Interviewer: The target is a bacterial response regulator: MERQAKILVVDDDPDIREAICAILEAHSHQVVTARDGEEGLDKLKEERPDLIILDLLMPRMDGFAVLKELQDPRRSKYGKIPVLILTSVKEDASRRRYELETGLELNVDDYVEKPIDPHTLVQRVEKLLEKRA

The starting minibinder is: SEERKKFIRNLRTILKYYAKHYPPTEETAKYIFKFVLELLKDYGEKISDEEKKEVKEKLKEIVKELFPDYLDLFEELMKEEL

Here is the predicted structure of the unmutated complex.
């Protein structure tokens, strides 16, 4: 039972959502999904997941906007949920963009670049789940 | 069992995603086959030998559909892993 967690996956690509869901469910995790940042924030409140996997490039509300909401100290109602970025954007470019747009340092728990390596995804997810307080 | 059916469906989804997004070569097929066989090995520790045989047969059918040129490779790997 120590390995079972509820994981929120936020990505606008249905193939990515399906693949991540299948990989993580095969490792005994419960998965809920969201198609954009707004649905992602709604699901954070409704489902209260143990970890969020977040893409950065999405239509309507992107992952950078979600991160800004999560890092806002005045909005601590989401709690300290581990954030794993899974995206095609290079990490240094994302850090520069986030700092430019918000004035803040990008503060996430892990950063994984697409394409999806299933072993890496599972290893990184389970490592973050072990670190929870 | 419903849990076994869900497990098989998830393996199919993983294989289908890989087949769609990565042109199959011996190397790439071998990689994803080993990944799913590791999952089957771990899952197989939780089920009977009869149930394990059923899952193996279903997985062979899936590989035949999605990776037809690599079925012999998959069967060889299954013998080695299991």

What is the site like?

Designer: It is mostly helical, with nonpolar Ala19, Ala22, Ile23 and Ala26, acidic Asp15 and Glu25, and a loop leading from Pro115 to Pro118 and His119. The binder meets it mainly through its first two helices. All structures and outcomes here are computed, not measured. Each trial is compared with the best design so far, the reference.

Interviewer: Assess whether Arg9Lys damages binding.

Designer: It doesn't; predicted binding is stable. Neither side chain at this first-helix position holds a lasting target contact. The reference stays.

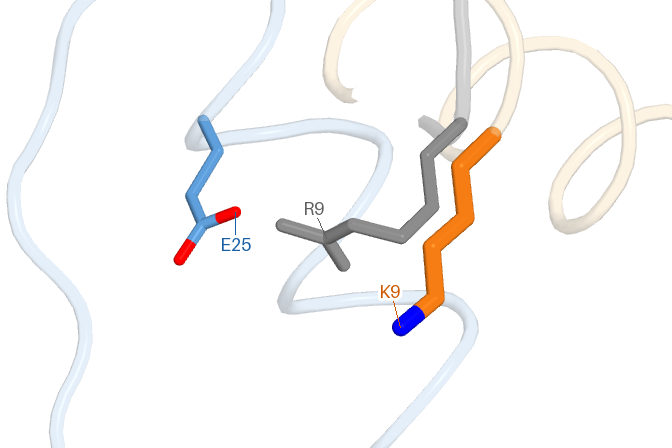
Arg9Lys near Glu25, with old side chains gray, new ones orange and target residues blue. Dashes in these pictures mark polar contacts in a single prediction; the description keeps to bonds found in a majority of the models.

Interviewer: Should Phe35Met+Leu39Ser be considered a gain-of-binding variant?

Designer: No, predicted binding falls sharply. On the binder's second helix, Phe35 rests against the target's His27, Pro118 and His119, and Leu39 against Ala26 and His27. The variant has no reliable placement. Losing a ring and a hydrophobic neighbor together plausibly undermines this patch.

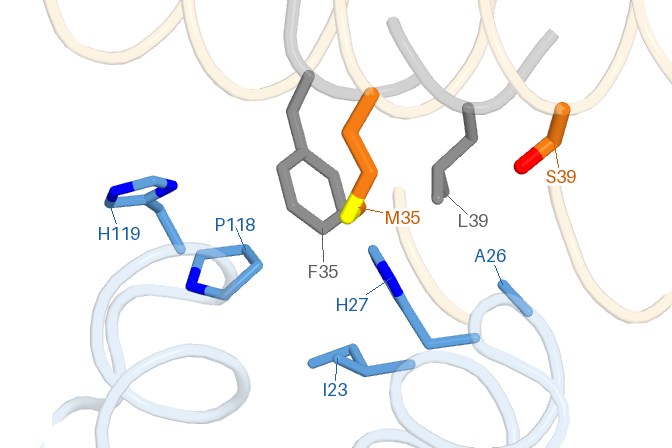
Phe35Met+Leu39Ser beside the target's Ala26, His27, Pro118 and His119.

Interviewer: Does Ile14Phe weaken or strengthen the association?

Designer: It greatly weakens the modelled association, leaving the binding arrangement uncertain. Ile14, on the first helix, fits against the target's Ala22 and Ile23, probably too snugly to admit a ring.

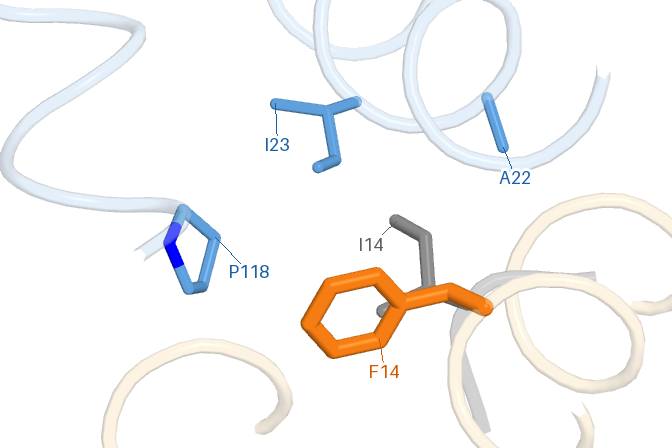
Ile14Phe beside the target's Ala22, Ile23 and Pro118.

Interviewer: If Glu38Tyr+Leu39Asn were made, would binding suffer?

Designer: Yes, severely in the prediction, with no dependable docking. Binder Glu38 only grazes the target's His119, whereas Leu39 covers Ala26 and His27. A polar replacement for leucine is again suspect, though tyrosine's bulk may contribute.

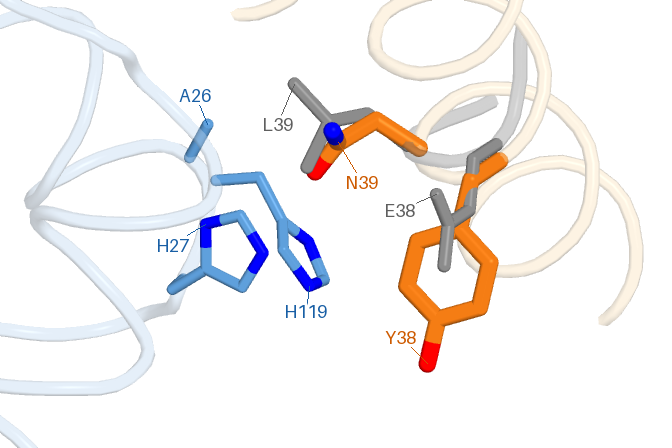
Glu38Tyr+Leu39Asn beside the target's Ala26, His27 and His119.

Interviewer: I only have budget for variants that improve binding. Does Phe35Leu qualify?

Designer: It doesn't; expected binding goes down. Leucine keeps the target's Pro118 and His119 but loses His27, and binder Tyr31's new contact with Pro118 doesn't compensate. The ring's reach seems to matter.

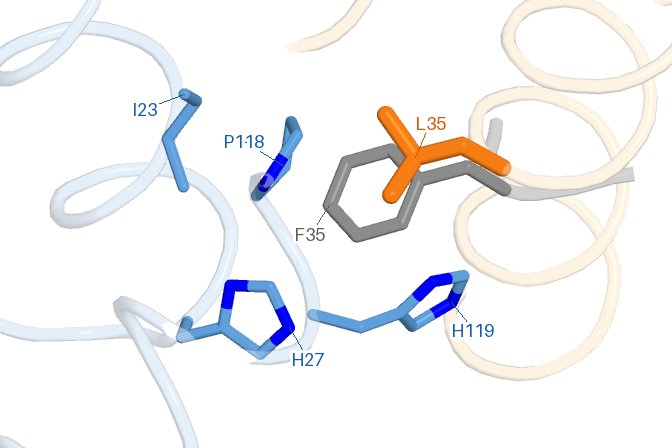
Phe35Leu among the target's Ile23, His27, Pro118 and His119.

Interviewer: Assess whether Lys6Tyr+Tyr31Gln damages binding.

Designer: It doesn't; computed binding holds level. Binder Lys6 only brushes the target's Glu25, while tyrosine hydrogen-bonds to it as binder Asn10's bond disappears. Gln31 gives up Tyr31's hydrogen bond to the target's Asp117 and packing on His119. New contacts from binder Tyr18, His21 and Ile32 may offset that. The reference stays.

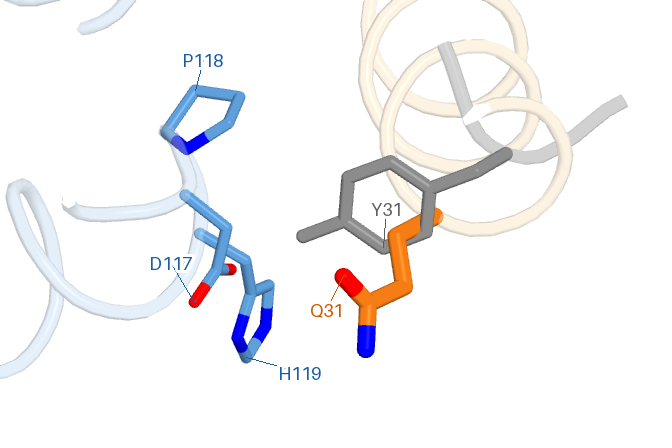
Tyr31Gln beside the target's Asp117, Pro118 and His119.

Interviewer: Should Lys6Glu+Tyr22Lys count as a gain-of-binding variant?

Designer: No, it is predicted to lose heavily. Glu6 brings negative charge close to the target's Glu25, which loses its bond to binder Asn10. In the binder's loop, Lys22 scarcely reaches the target's Pro115, where tyrosine packed. Either change could hurt.

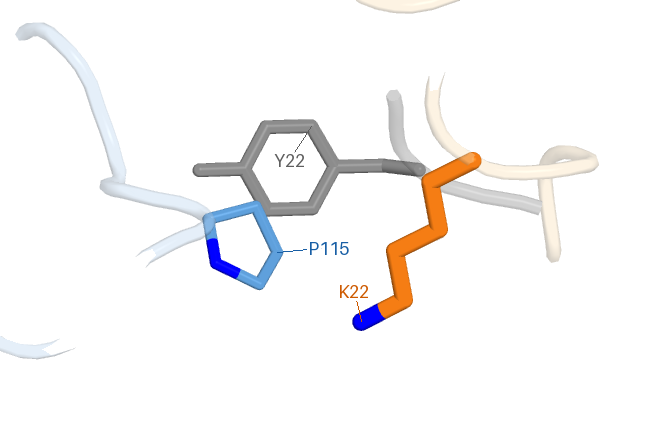
Tyr22Lys near the target's Pro115, with the old binder overlaid on the new pose.

Interviewer: Does Glu38Thr+Glu61Asn weaken or strengthen the association?

Designer: It strengthens it in the model and becomes the reference. Thr38 drops a marginal contact with the target's His119, and position 61, on the third helix, has no steady contact either way. Binder His21 and Tyr31 gain packing on the target's Pro115 and Asp117. Removing two negative charges may suit this acidic site, but neither substitution can be credited alone.

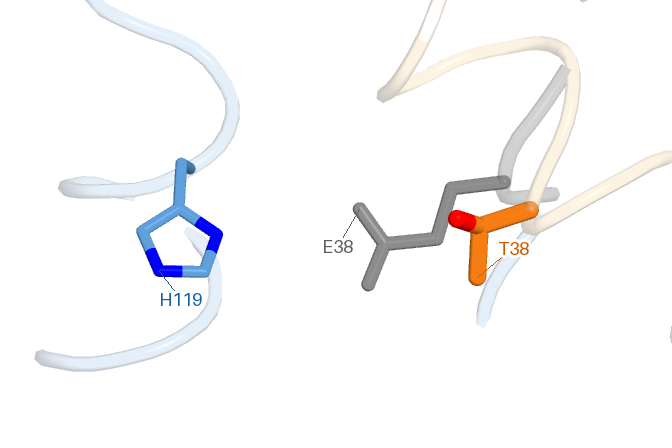
Glu38Thr near the target's His119.

Interviewer: If Tyr22Phe+Leu59Phe were made, would binding suffer?

Designer: Yes, predicted binding drops. In the new reference, Tyr22 packs against the target's Pro115 and Ile116 and hydrogen-bonds to their backbone. Phenylalanine, lacking the hydroxyl, keeps only the Pro115 packing, and binder Tyr17 and His21 also lose contacts with that loop. Position 59 makes no steady target contact but could act through the fold.

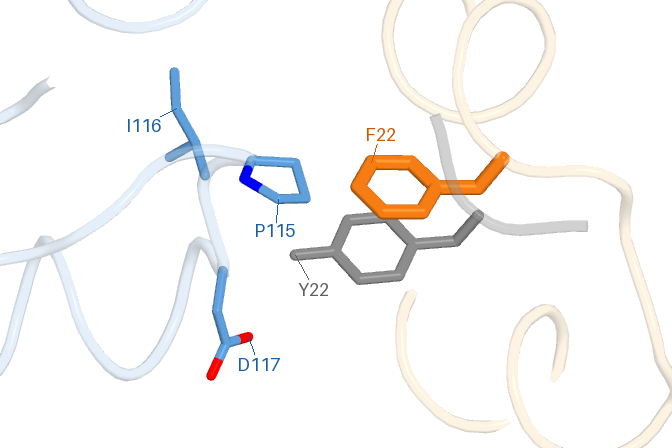
Tyr22Phe beside the target's Pro115, Ile116 and Asp117.

Interviewer: On a budget for improvements only, does Asn10Val+Phe35Leu qualify?

Designer: It doesn't; expected binding plunges, and no convincing complex emerges. Binder Asn10 packs on the target's Ala22 and hydrogen-bonds to Glu25, a bond valine's side chain cannot make. That probably compounds the cost of Phe35Leu.

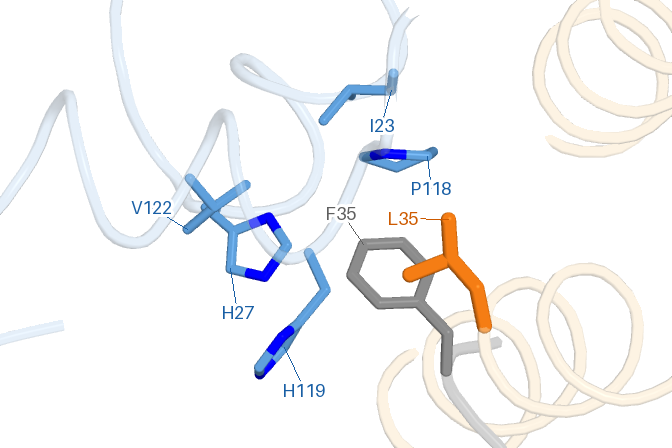
Phe35Leu among the target's His27, Pro118, His119 and Val122.

Interviewer: Assess whether Lys6Glu alone damages binding.

Designer: It does; predicted binding suffers badly. In this reference, Lys6 forms a salt bridge with the target's Glu25, so glutamate turns attraction into likely repulsion. Binder Tyr17 and His21 also lose contacts with the target's loop.

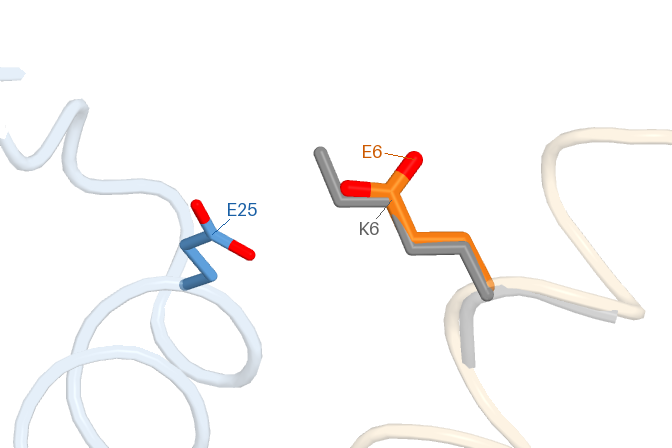
Lys6Glu beside the target's Glu25.

Interviewer: Should Asn10Asp+Tyr22Glu be considered a gain-of-binding variant?

Designer: No, the computed loss is large. Asp10 still touches the target's Ala22, but trades a hydrogen bond to Glu25 for a like-charge encounter. Glu22 abandons the target's Pro115 and Ile116. Both changes plausibly contribute, despite new contacts from binder Tyr18 and Phe35.

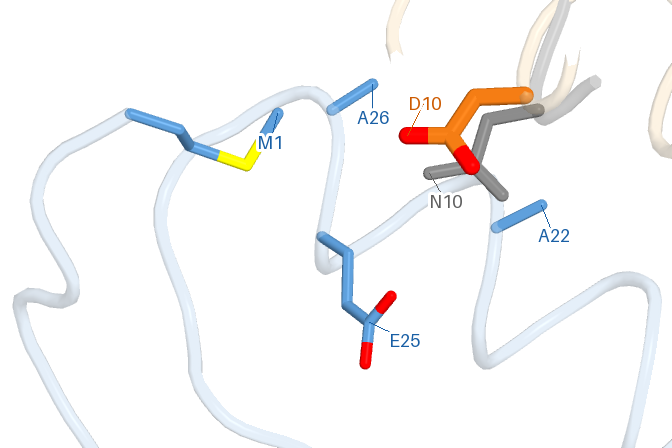
Asn10Asp beside the target's Ala22, Glu25 and Ala26.

Interviewer: Does Ile32Phe+Phe35Gly weaken or strengthen the association?

Designer: It weakens it greatly in the prediction. Glycine has no side chain to span the target's His27, Pro118 and His119, and can destabilize a helix. Binder position 32 merely shifts from grazing the target's Pro118 to grazing Pro115, so its ring apparently cannot fill in.

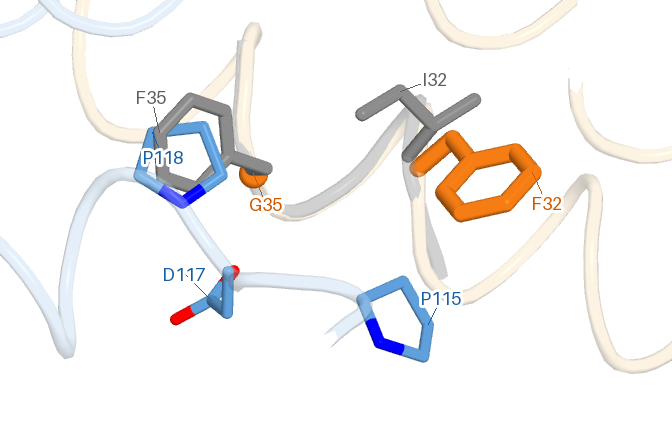
Ile32Phe+Phe35Gly near the target's Pro115, Asp117 and Pro118, with the old binder overlaid on the new pose.

Interviewer: If His21Asn were made, would binding suffer?

Designer: No, predicted binding actually improves, making this the reference. Both side chains, at the first helix's end, pack on the target's Pro115, and binder Tyr31 loses its packing on Asp117. The contacts don't explain the gain.

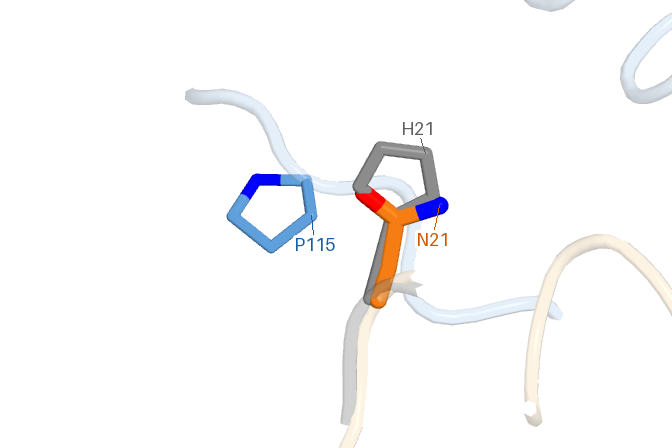
His21Asn beside the target's Pro115.

Interviewer: Does Lys6Arg+Tyr22Phe earn a place in my budget for improvements?

Designer: It doesn't; expected binding is flat, so the reference stays. Arginine preserves the salt bridge to the target's Glu25. Phe22 loses the backbone hydrogen bonds but this time packs on both Pro115 and Ile116, while binder Tyr31 regains packing on Asp117. The hydroxyl seems dispensable in this combination.

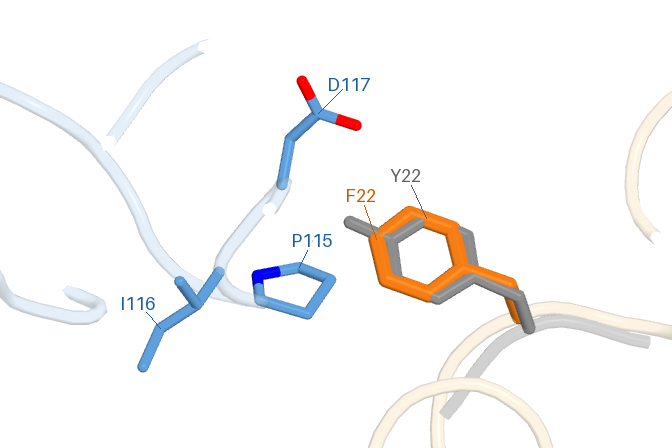
Tyr22Phe beside the target's Pro115, Ile116 and Asp117.

Interviewer: Assess whether Met78Ala damages binding.

Designer: It doesn't; modelled binding is stable. Both residues sit on the fourth helix, away from the target. The reference is unchanged.

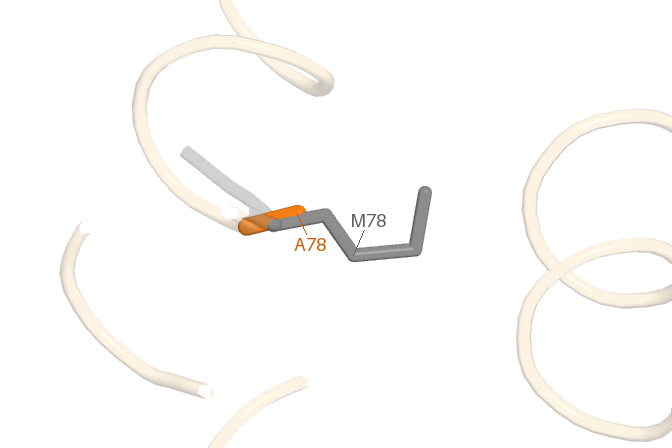
Met78Ala, with no target residue close enough to draw.

Interviewer: Which design is best overall?

Designer: The one carrying His21Asn+Glu38Thr+Glu61Asn, predicted to bind better than the start, with a confidently modelled interface: SEERKKFIRNLRTILKYYAKNYPPTEETAKYIFKFVLTLLKDYGEKISDEEKKEVKEKLKNIVKELFPDYLDLFEELMKEEL

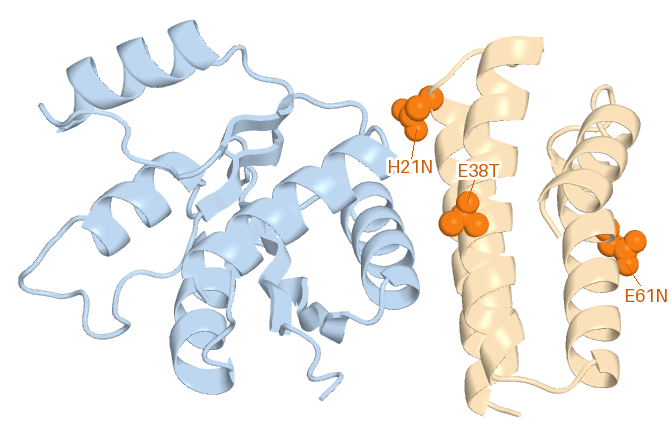
The final complex, with target pale blue, binder pale orange and substituted side chains as orange spheres.

Interviewer: What does this target want from a binder?

Designer: The predictions favor a fitted hydrophobic center: Ile14 against the target's Ala22 and Ile23, Phe35 spanning His27, Pro118 and His119, and probably Leu39 over Ala26. Facing the target's Glu25, they favor a positive charge or hydrogen-bond donor at binder position 6, with Asn10 alongside.

Along the target's Pro115 loop, they favor an aromatic ring at binder position 22 and asparagine over histidine at 21. Binder Tyr17's backbone bond to Ile116 and Lys20's salt bridge to Asp15 also feature in the final interface, though neither position is varied. Thr38 and Asn61 are favored as a pair.

They disfavor acids facing the target's Glu25, a bulky ring at binder position 14 and anything smaller at 35. Charged residues at 22 and polar ones at 39 also look unfavorable, though those appear only in paired substitutions.